Fitting a minibinder to a phosphotriesterase-related protein

The surface this binder covers runs from a lysine-bearing helix, across several loops, to helices where acidic side chains surround a small hydrophobic patch. It belongs to a phosphotriesterase-related protein from Pancrustacea.

Target sequence: MATATIETVLGPVELSKLGRTLTHEHLSLDFHQFYVPPPEPLVNYLNKKILLNNVGYIKQYPYSSRYNLSFYDEDATRAVMEDVKIYKKHGGGTIVDNTCNGINRDLSFMKKISADSEVHVILGCGYYVEATQTPSTLKLTEEQMHDVMLTELTEGCIEDASLKAGFIGEVGSSWPMTEFEKTAIRATASVQGELGCPVTFHPGRNARAPFEIMRIYLESGGDPKKAIMSHLDRTLTMKEDLLEFAKFGCFCQFDLFGIECSYYQLDESTEMPSDAERLNRIKWICEERGVHQILMSHDIHTKHRLIQFGGHGYSHILTNVIPRMFSKGFTNQDIDAITLENPRTWLTWKNPQ

Starting binder, 88 residues: MVDPNDPSPDGRFRRNRQIPLDQTDEELERMSGDELAALVRRLPNTDPARADQVAALALEQFFARIKGGPNGPSARYRRRQAALARRR

Here is the predicted structure of the unmutated complex.
């Protein structure tokens, strides 16, 4: 009957026309809260522009360079535009921008990227981790958070009334969760249950965090089939935990493709997997439950991840990871499920307004 | 002084450049929600108390736009919460 659509920054688009979709990226954000002081011997290398003589140190200590964390300046703007155009050239169709309240959502930039690249961009609402929020935001009640998100999804965004959010996220929590973060999850579940809209969660760096988020979300009336759990590649590293989590029926997202490091600066205890290991863990889920819960993305949020600064850019899954997936026995049908059908299913609202 | 809305002479794209950072309280009270949001994007690293003040004004204006009455968001929220409480 009616053709299903999703709101993008350039207006509604038929879900069948989204093409291959990255469900967890950042085109612009403010990540200064996560700055880590550099090791003393490297101070003079790390807080400069990225150059050939320091890029190796920036790759090892990416959060100790303010330049690297600056994803809203002119250099980042140009590099992001070029990398999104390369993504389009390699058959990319859509990017879901996970930048929300607390990390400086820039709607006008999203519109410019989408218009100039011909890649669809979907914006989100919701609340990132407590540490990034202003005091006024920290005082919002669950009802007030609900009212803001419902209005941004159905009427228009606070900073541009002509634009609607397409989903809620990334809704962030640390570990242990704060009361603000639990309140945001409950508000998210309330809006989701009302609208049938998509939601996506950022878990803290602990194997229990995804389970606690889902417990609160489900208790508050959220639909597990409309939820993404992000960052499972760094968070649920044991087969038993990952398979138990998948039983919720939500989307299991592996979104750190292109991050292969022996030292993870944001949590030294995290064993960051290689892309090959990410694929092996995806296969654990596929062998037990099939492919329909799997999503893949890069979570690009620093300059050094962009091609101009020595990274893989937004095209890495399409150009490098997919050929590896064939070598591991994934079929064309599996690739289409993960990159086309699963994102479309997640983005399709169940209770259209 | 460089026009914040134009590309700089060195070809740099500059975002959120139309609104001066040194607005008085009276000037802030007259700004639209869209202008306040643009200003907040430029303030958080230089004056966090001012960034919070500007963000609070933008939220206040936004709440004034939110529908009231039985079909408004608050009424819908309260009905849904009551329904969830009955299931327990």
């Amino acid at each position: 009957m009616a053709t299903a659509t999703i709101e993008t920054v350039l207006g509604p688009v038929e879900l069948s026309k989204l093409g291959r979709t990255l469900t967890h990226e950042h085109l612009s954000l403010d990540f200064h809260q996560f700055y880590v002081p550099p090791p003393e011997p490297l101070v003079n290398y790390l807080n400069k522009k990225i150059l050939l003589n320091n890029v190796g140190y920036i790759k090892q200590y990416p959060y100790s360079s303010r330049y690297n964390l600056s994803f809203y300046d002119e250099d980042a703007t140009r590099a992001v535009m070029e990398d999104v155009k390369i993504y389009k050239k390699h058959g990319g169709g859509t990017i879901v921008d996970n930048t929300c309240n607390g990390i400086n959502r820039d709607l006008s930039f999203m519109k410019k990227i989408s218009a100039d690249s011909e890649v669809h961009v979907i914006l989100g609402c919701g609340y990132y981790v407590e540490a990034t929020q202003t005091p006024s935001t920290l005082k919002l009640t669950e009802e007030q958070m609900h009212d803001v998100m419902l209005t941004e999804l159905t009427e228009g965004c606070i900073e541009d009334a002509s634009l609607k959010a397409g989903f809620i996220g990334e809704v962030g929590s640390s570990w242990p969760m704060t009361e603000f973060e639990k309140t945001a999850i409950r508000a998210t579940a309330s809006v989701q249950g009302e609208l049938g809209c998509p939601v996506t969660f950022h878990p803290g760096r602990n194997a229990r965090a995804p389970f606690e988020i889902m417990r609160i979300y489900l208790e508050s009336g959220g639909d597990p089939k409309k939820a993404i759990m992000s960052h499972l590649d760094r968070t649920l590293t044991m087969k038993e935990d990952l398979l138990e989590f998948a039983k919720f029926g939500c989307f299991c997202q592996f979104d750190l493709f292109g991050i292969e490091c022996s030292y993870y600066q944001l949590d030294e205890s995290t064993e960051m997997p290689s892309d090959a290991e990410r694929l092996n863990r995806i296969k654990w889920i596929c062998e037990e439950r099939g492919v329909h819960q799997i999503l893949m993305s890069h979570d690009i949020h620093t300059k050094h991840r962009l091609i101009q600064f020595g990274g893989h850019g937004y095209s890495h899954i399409l150009t490098n990871v997919i050929p590896r997936m064939f070598s591991k026995g994934f079929t064309n049908q599996d690739i289409d499920a993960i990159t086309l059908e699963n994102p479309r299913t997640w983005l399709t609202w169940k209770n259209p307004q | 002084m460089v026009d914040p809305n134009d590309p700089s002479p060195d070809g740099r794209f500059r975002r959120n450049r139309q609104i001066p950072l040194d607005q008085t309280d009276e000037e802030l009270e007259r700004m639209s929600g869209d202008e306040l949001a643009a200003l907040v994007r430029r303030l958080p690293n230089t004056d966090p108390a001012r960034a919070d003040q500007v963000a609070a004004l933008a939220l206040e204006q936004f709440f004034a736009r939110i529908k009231g009455g039985p079909n408004g968001p608050s009424a819908r929220y309260r009905r849904r919460q009551a329904a969830l409480a009955r299931r327990r």

Every structure and outcome here is a computed prediction, untested by experiment. Each round makes substitutions in the incumbent, the best binder so far.

What comes of changing alanine 56 to asparagine, serine 74 to arginine, arginine 80 to serine and glutamine 81 to leucine? The variant ranks far worse. The binder's small Ser74 hydrogen-bonds to the target's Glu143 and Asp147, where arginine may not fit, but the variant cannot be placed reliably, so the cause stays open.

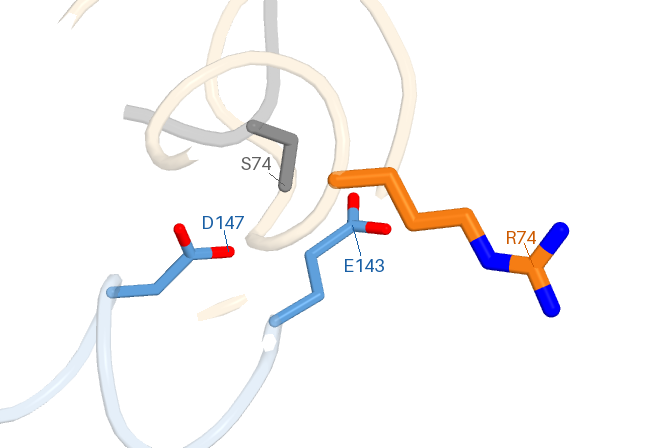
Serine 74 to arginine, overlaid on the earlier pose, with the old side chain gray, the new orange, and target Glu143 and Asp147 blue. In every panel, a dashed line is a polar contact in that particular model; a bond that most other predictions lack is treated as absent in the text.

How does aspartate 10 to glutamate fare? It ranks better and becomes the incumbent. Aspartate has no lasting contact from this spot in the binder's first helix, whereas glutamate forms a salt bridge with the target's Lys112. One extra carbon apparently supplies the reach, outweighing the like charge of nearby target Asp116.

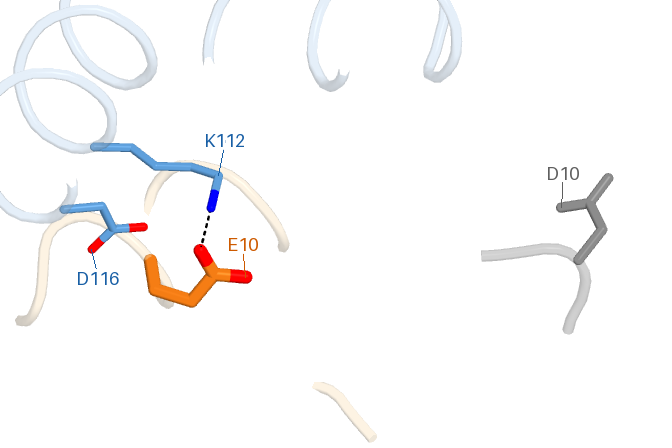
Aspartate 10 to glutamate beside target Lys112 and Asp116, with the old binder overlaid on the new pose.

What about isoleucine 66 to tyrosine, in the loop before the binder's fifth helix? This comes out far behind in the prediction. Isoleucine rests against the target's Asp147 and Thr151, while tyrosine trades Asp147 for Glu155. Contacts on both flanking binder helices also disappear, suggesting that the ring disturbs its surroundings.

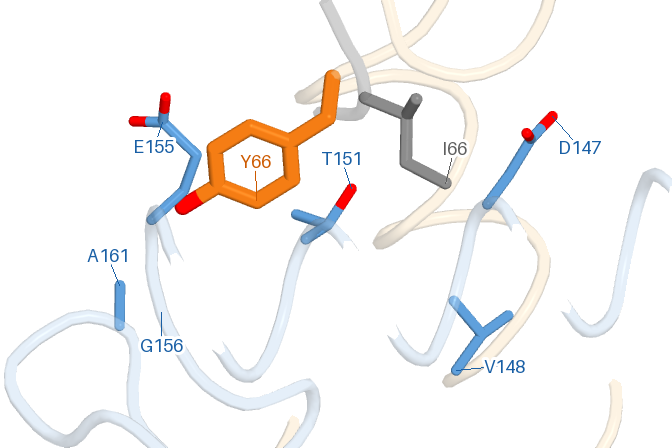
Isoleucine 66 to tyrosine near target Asp147, Thr151 and Glu155.

What happens with phenylalanine 13 to leucine, isoleucine 66 to arginine, proline 73 to alanine and glutamine 81 to alanine? Together they rank far worse. The binder's Arg66 gains salt bridges to target Asp147 and Glu155, but position 13 loses target Lys112 and position 73 loses target Leu150. Added charge pairs may not repay lost packing, though no substitution is isolated.

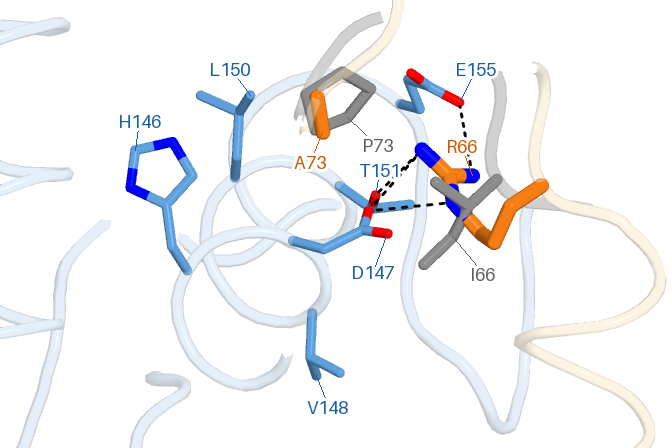
Isoleucine 66 to arginine and proline 73 to alanine near target Asp147, Leu150 and Glu155.

And isoleucine 66 to histidine alone? It ranks worse. Histidine keeps the target's Thr151 and hydrogen-bonds to Glu155 but, like tyrosine, gives up Asp147. Rings seem poorly shaped for this spot.

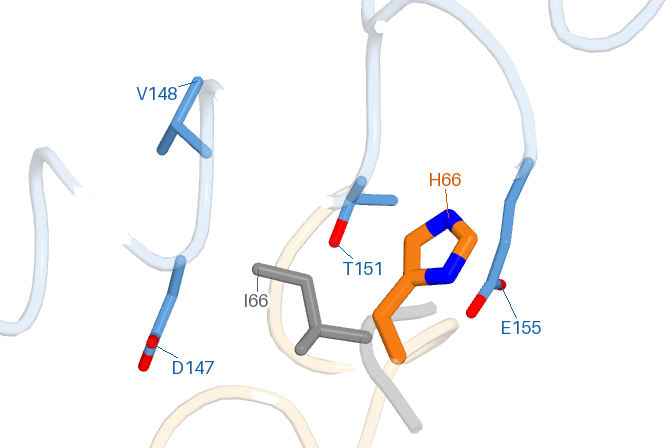
Isoleucine 66 to histidine near target Asp147, Thr151 and Glu155.

Where do glutamate 10 to phenylalanine, arginine 41 to tryptophan, aspartate 52 to asparagine and arginine 76 to leucine lead? The design comes out behind. Salt bridges to the target's Lys112, Asp106 and Glu194 vanish, as do hydrogen bonds from binder position 52 to target Thr134 and Ser136. The new aromatic rings still touch the target, but probably cannot replace those polar pairings.

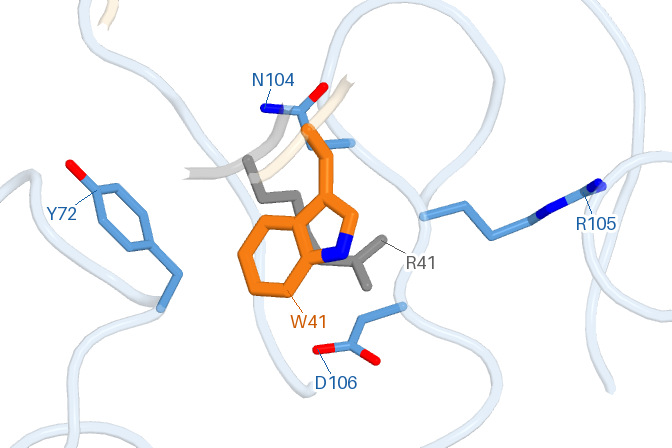
Arginine 41 to tryptophan beside target Tyr72, Asn104, Arg105 and Asp106.

How about arginine 12 to glutamate with asparagine 45 to arginine? The pair ranks better and is carried forward. Reversing the charge at binder position 12 turns a likely repulsion from target Lys111 into a salt bridge, although the opposite happens at target Asp160. The binder's Arg45 keeps contact with target His32 and adds a salt bridge to Asp30. Either substitution could account for the gain.

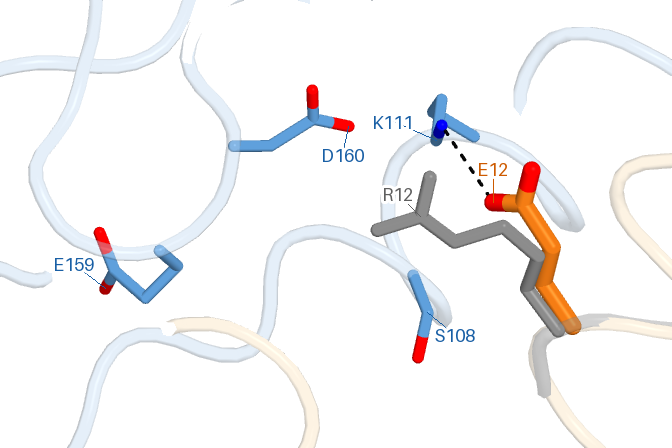
Arginine 12 to glutamate near target Lys111 and Asp160.

What follows from phenylalanine 13 to tyrosine, phenylalanine 63 to methionine, arginine 78 to lysine and leucine 84 to glutamine? This set ranks worse. The binder's Tyr13 adds a hydrogen bond to target Thr77, but its Met63 lets go of the target's hydrophobic Leu140 and Val148. The other two substitutions forfeit a salt bridge to target Glu143 and contact with Ser220, so the losses plausibly dominate.

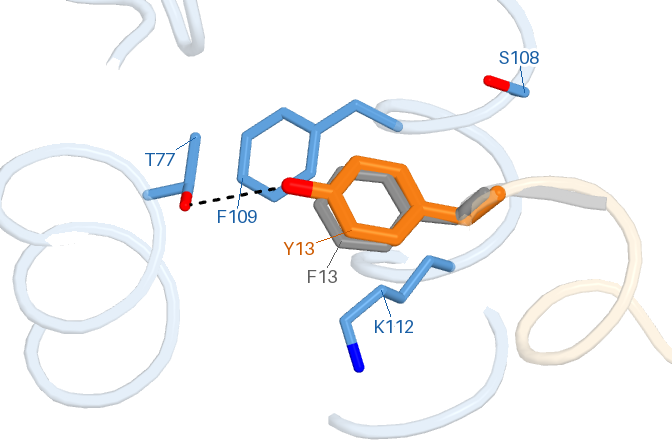
Phenylalanine 13 to tyrosine among target Thr77, Phe109 and Lys112.

What if glutamate 10 goes to histidine, aspartate 52 to glutamate, tyrosine 77 to glycine and leucine 84 to glutamine? The result falls far behind. The binder's Glu52 gains hydrogen bonds to target Ser136, but the salt bridge to target Lys112 goes and the binder shifts. Glycine also removes a ring that lies across target Glu142, Glu143, His146 and Ser190, and may loosen the fifth helix.

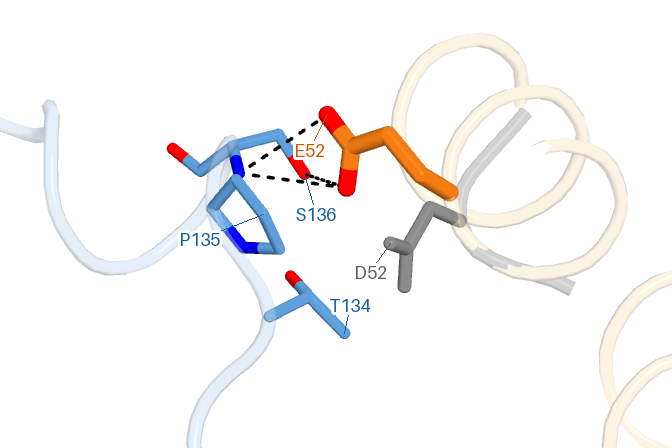
Aspartate 52 to glutamate beside target Thr134, Pro135 and Ser136.

How does isoleucine 66 to methionine compare? It ranks about level, and the incumbent stays. Methionine retains the target's Asp147 and Thr151 and adds Val148. A flexible, nonpolar chain seems to be tolerated where rings are not.

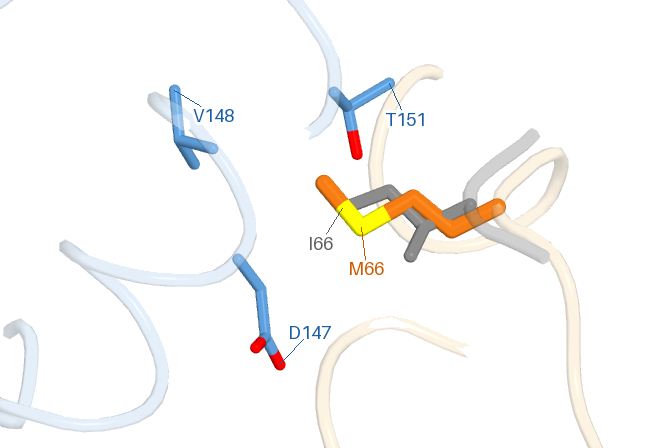
Isoleucine 66 to methionine beside target Asp147, Val148 and Thr151.

What do glutamate 10 to lysine and phenylalanine 13 to tryptophan bring? They rank worse. The binder's Trp13 extends its contacts to target Ser108, but its Lys10 puts a positive charge against target Lys112 in place of a salt bridge. That reversal is a likely cost, though the larger ring may contribute.

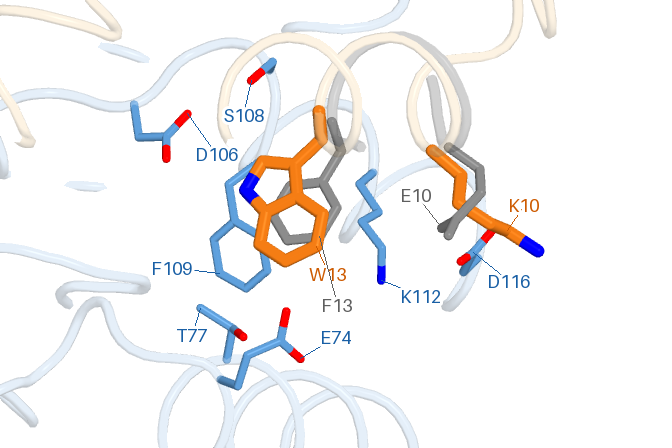
Glutamate 10 to lysine and phenylalanine 13 to tryptophan near target Ser108, Phe109 and Lys112.

What results from glycine 33 to proline, proline 44 to alanine, isoleucine 66 to methionine and arginine 80 to phenylalanine? This variant comes out ahead and takes over as incumbent. The binder's Phe80 exchanges hydrogen bonds to the target backbone for a broad seat on Ser190, Gly193, Glu194 and Gly221, where glycines can let a ring lie close. Binder Pro33 settles against target Glu159, while binder Ala44 only grazes the surface. Since methionine alone is neutral, the gain probably involves the other substitutions.

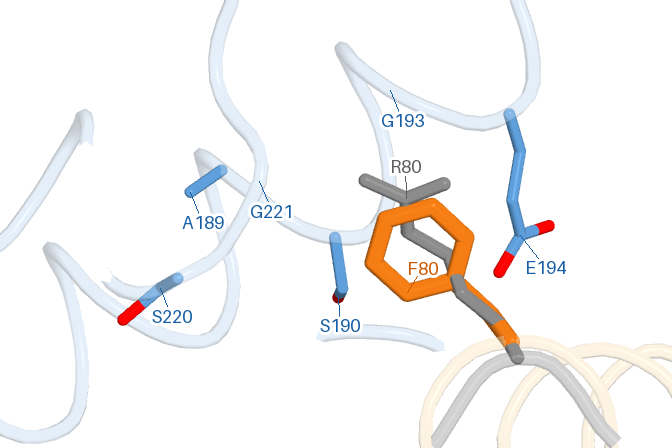
Arginine 80 to phenylalanine near target Ser190, Gly193, Glu194 and Gly221.

How do glutamate 12 to aspartate, arginine 17 to asparagine, alanine 56 to glutamine and tyrosine 77 to arginine fare? They rank far worse. Despite a new hydrogen bond to target Ser136, the binder moves and loses salt bridges from positions 12 and 17 to target Lys111 and Asp106. Its Arg77 finds no stable partner, again suggesting that the tyrosine ring matters.

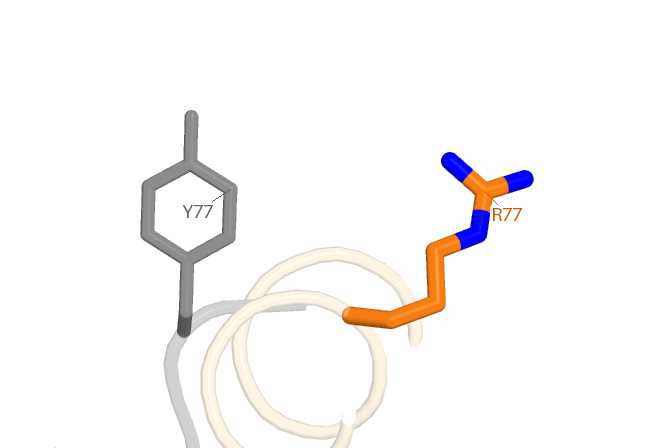
Tyrosine 77 to arginine, with the old binder overlaid on the new pose and no target residue near enough to draw.

And arginine 41 to asparagine, phenylalanine 62 to valine, proline 73 to tyrosine and phenylalanine 80 to threonine? The prediction puts them far behind. The binder's Phe62 spans target Val148, Thr151, Glu152, Cys157 and Ile158, whereas valine reaches only Ile158. Position 41 loses its salt bridge to target Asp106, and position 80 leaves the target's glycines. New hydrogen bonds apparently fail to compensate.

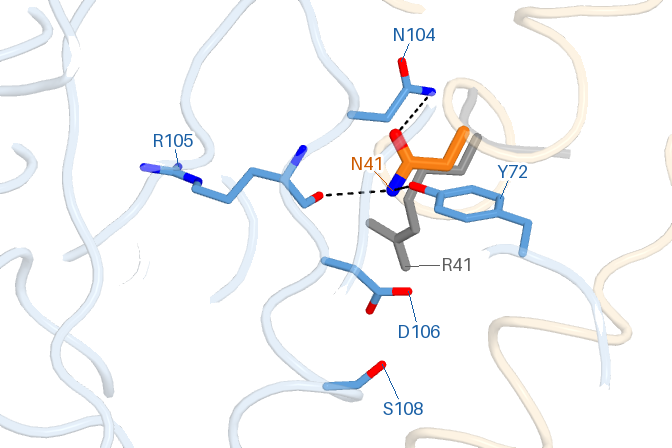
Arginine 41 to asparagine beside target Tyr72, Asn104, Arg105 and Asp106.

The best design overall ranks far better than the start and carries Glu10, Glu12, Pro33, Ala44, Arg45, Met66 and Phe80.

Its sequence: MVDPNDPSPEGEFRRNRQIPLDQTDEELERMSPDELAALVRRLARTDPARADQVAALALEQFFARMKGGPNGPSARYRRFQAALARRR

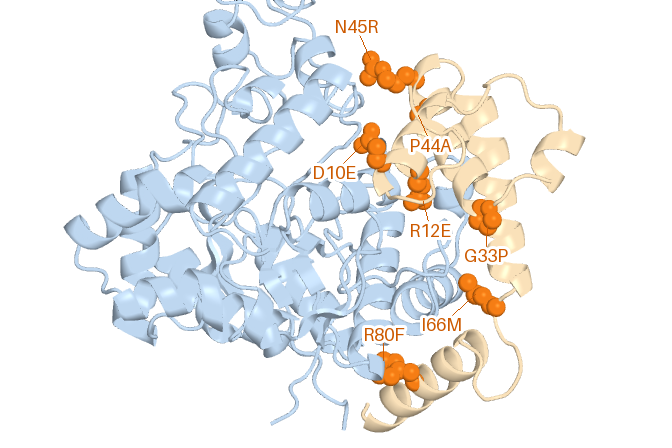
The final complex, with the target pale blue, the binder pale orange and side chains that differ from the start as orange spheres.

Against this target, the predictions favor matched charges at one end of the interface: glutamates at binder positions 10 and 12 for target Lys112 and Lys111, arginines at 17 and 41 for target Asp106, and another at 45 for target Asp30. Of these, only the benefit of Glu10 is shown in isolation.

Elsewhere they favor aromatic packing, with binder Phe62 and Phe63 on the patch around target Val148, binder Tyr77 against target His146, and binder Phe80 over the target's glycines. Binder position 66 does best with isoleucine or methionine. The predictions argue against tyrosine or histidine there and, on the evidence of grouped substitutions, against shrinking the aromatic anchors or breaking the charge pairs.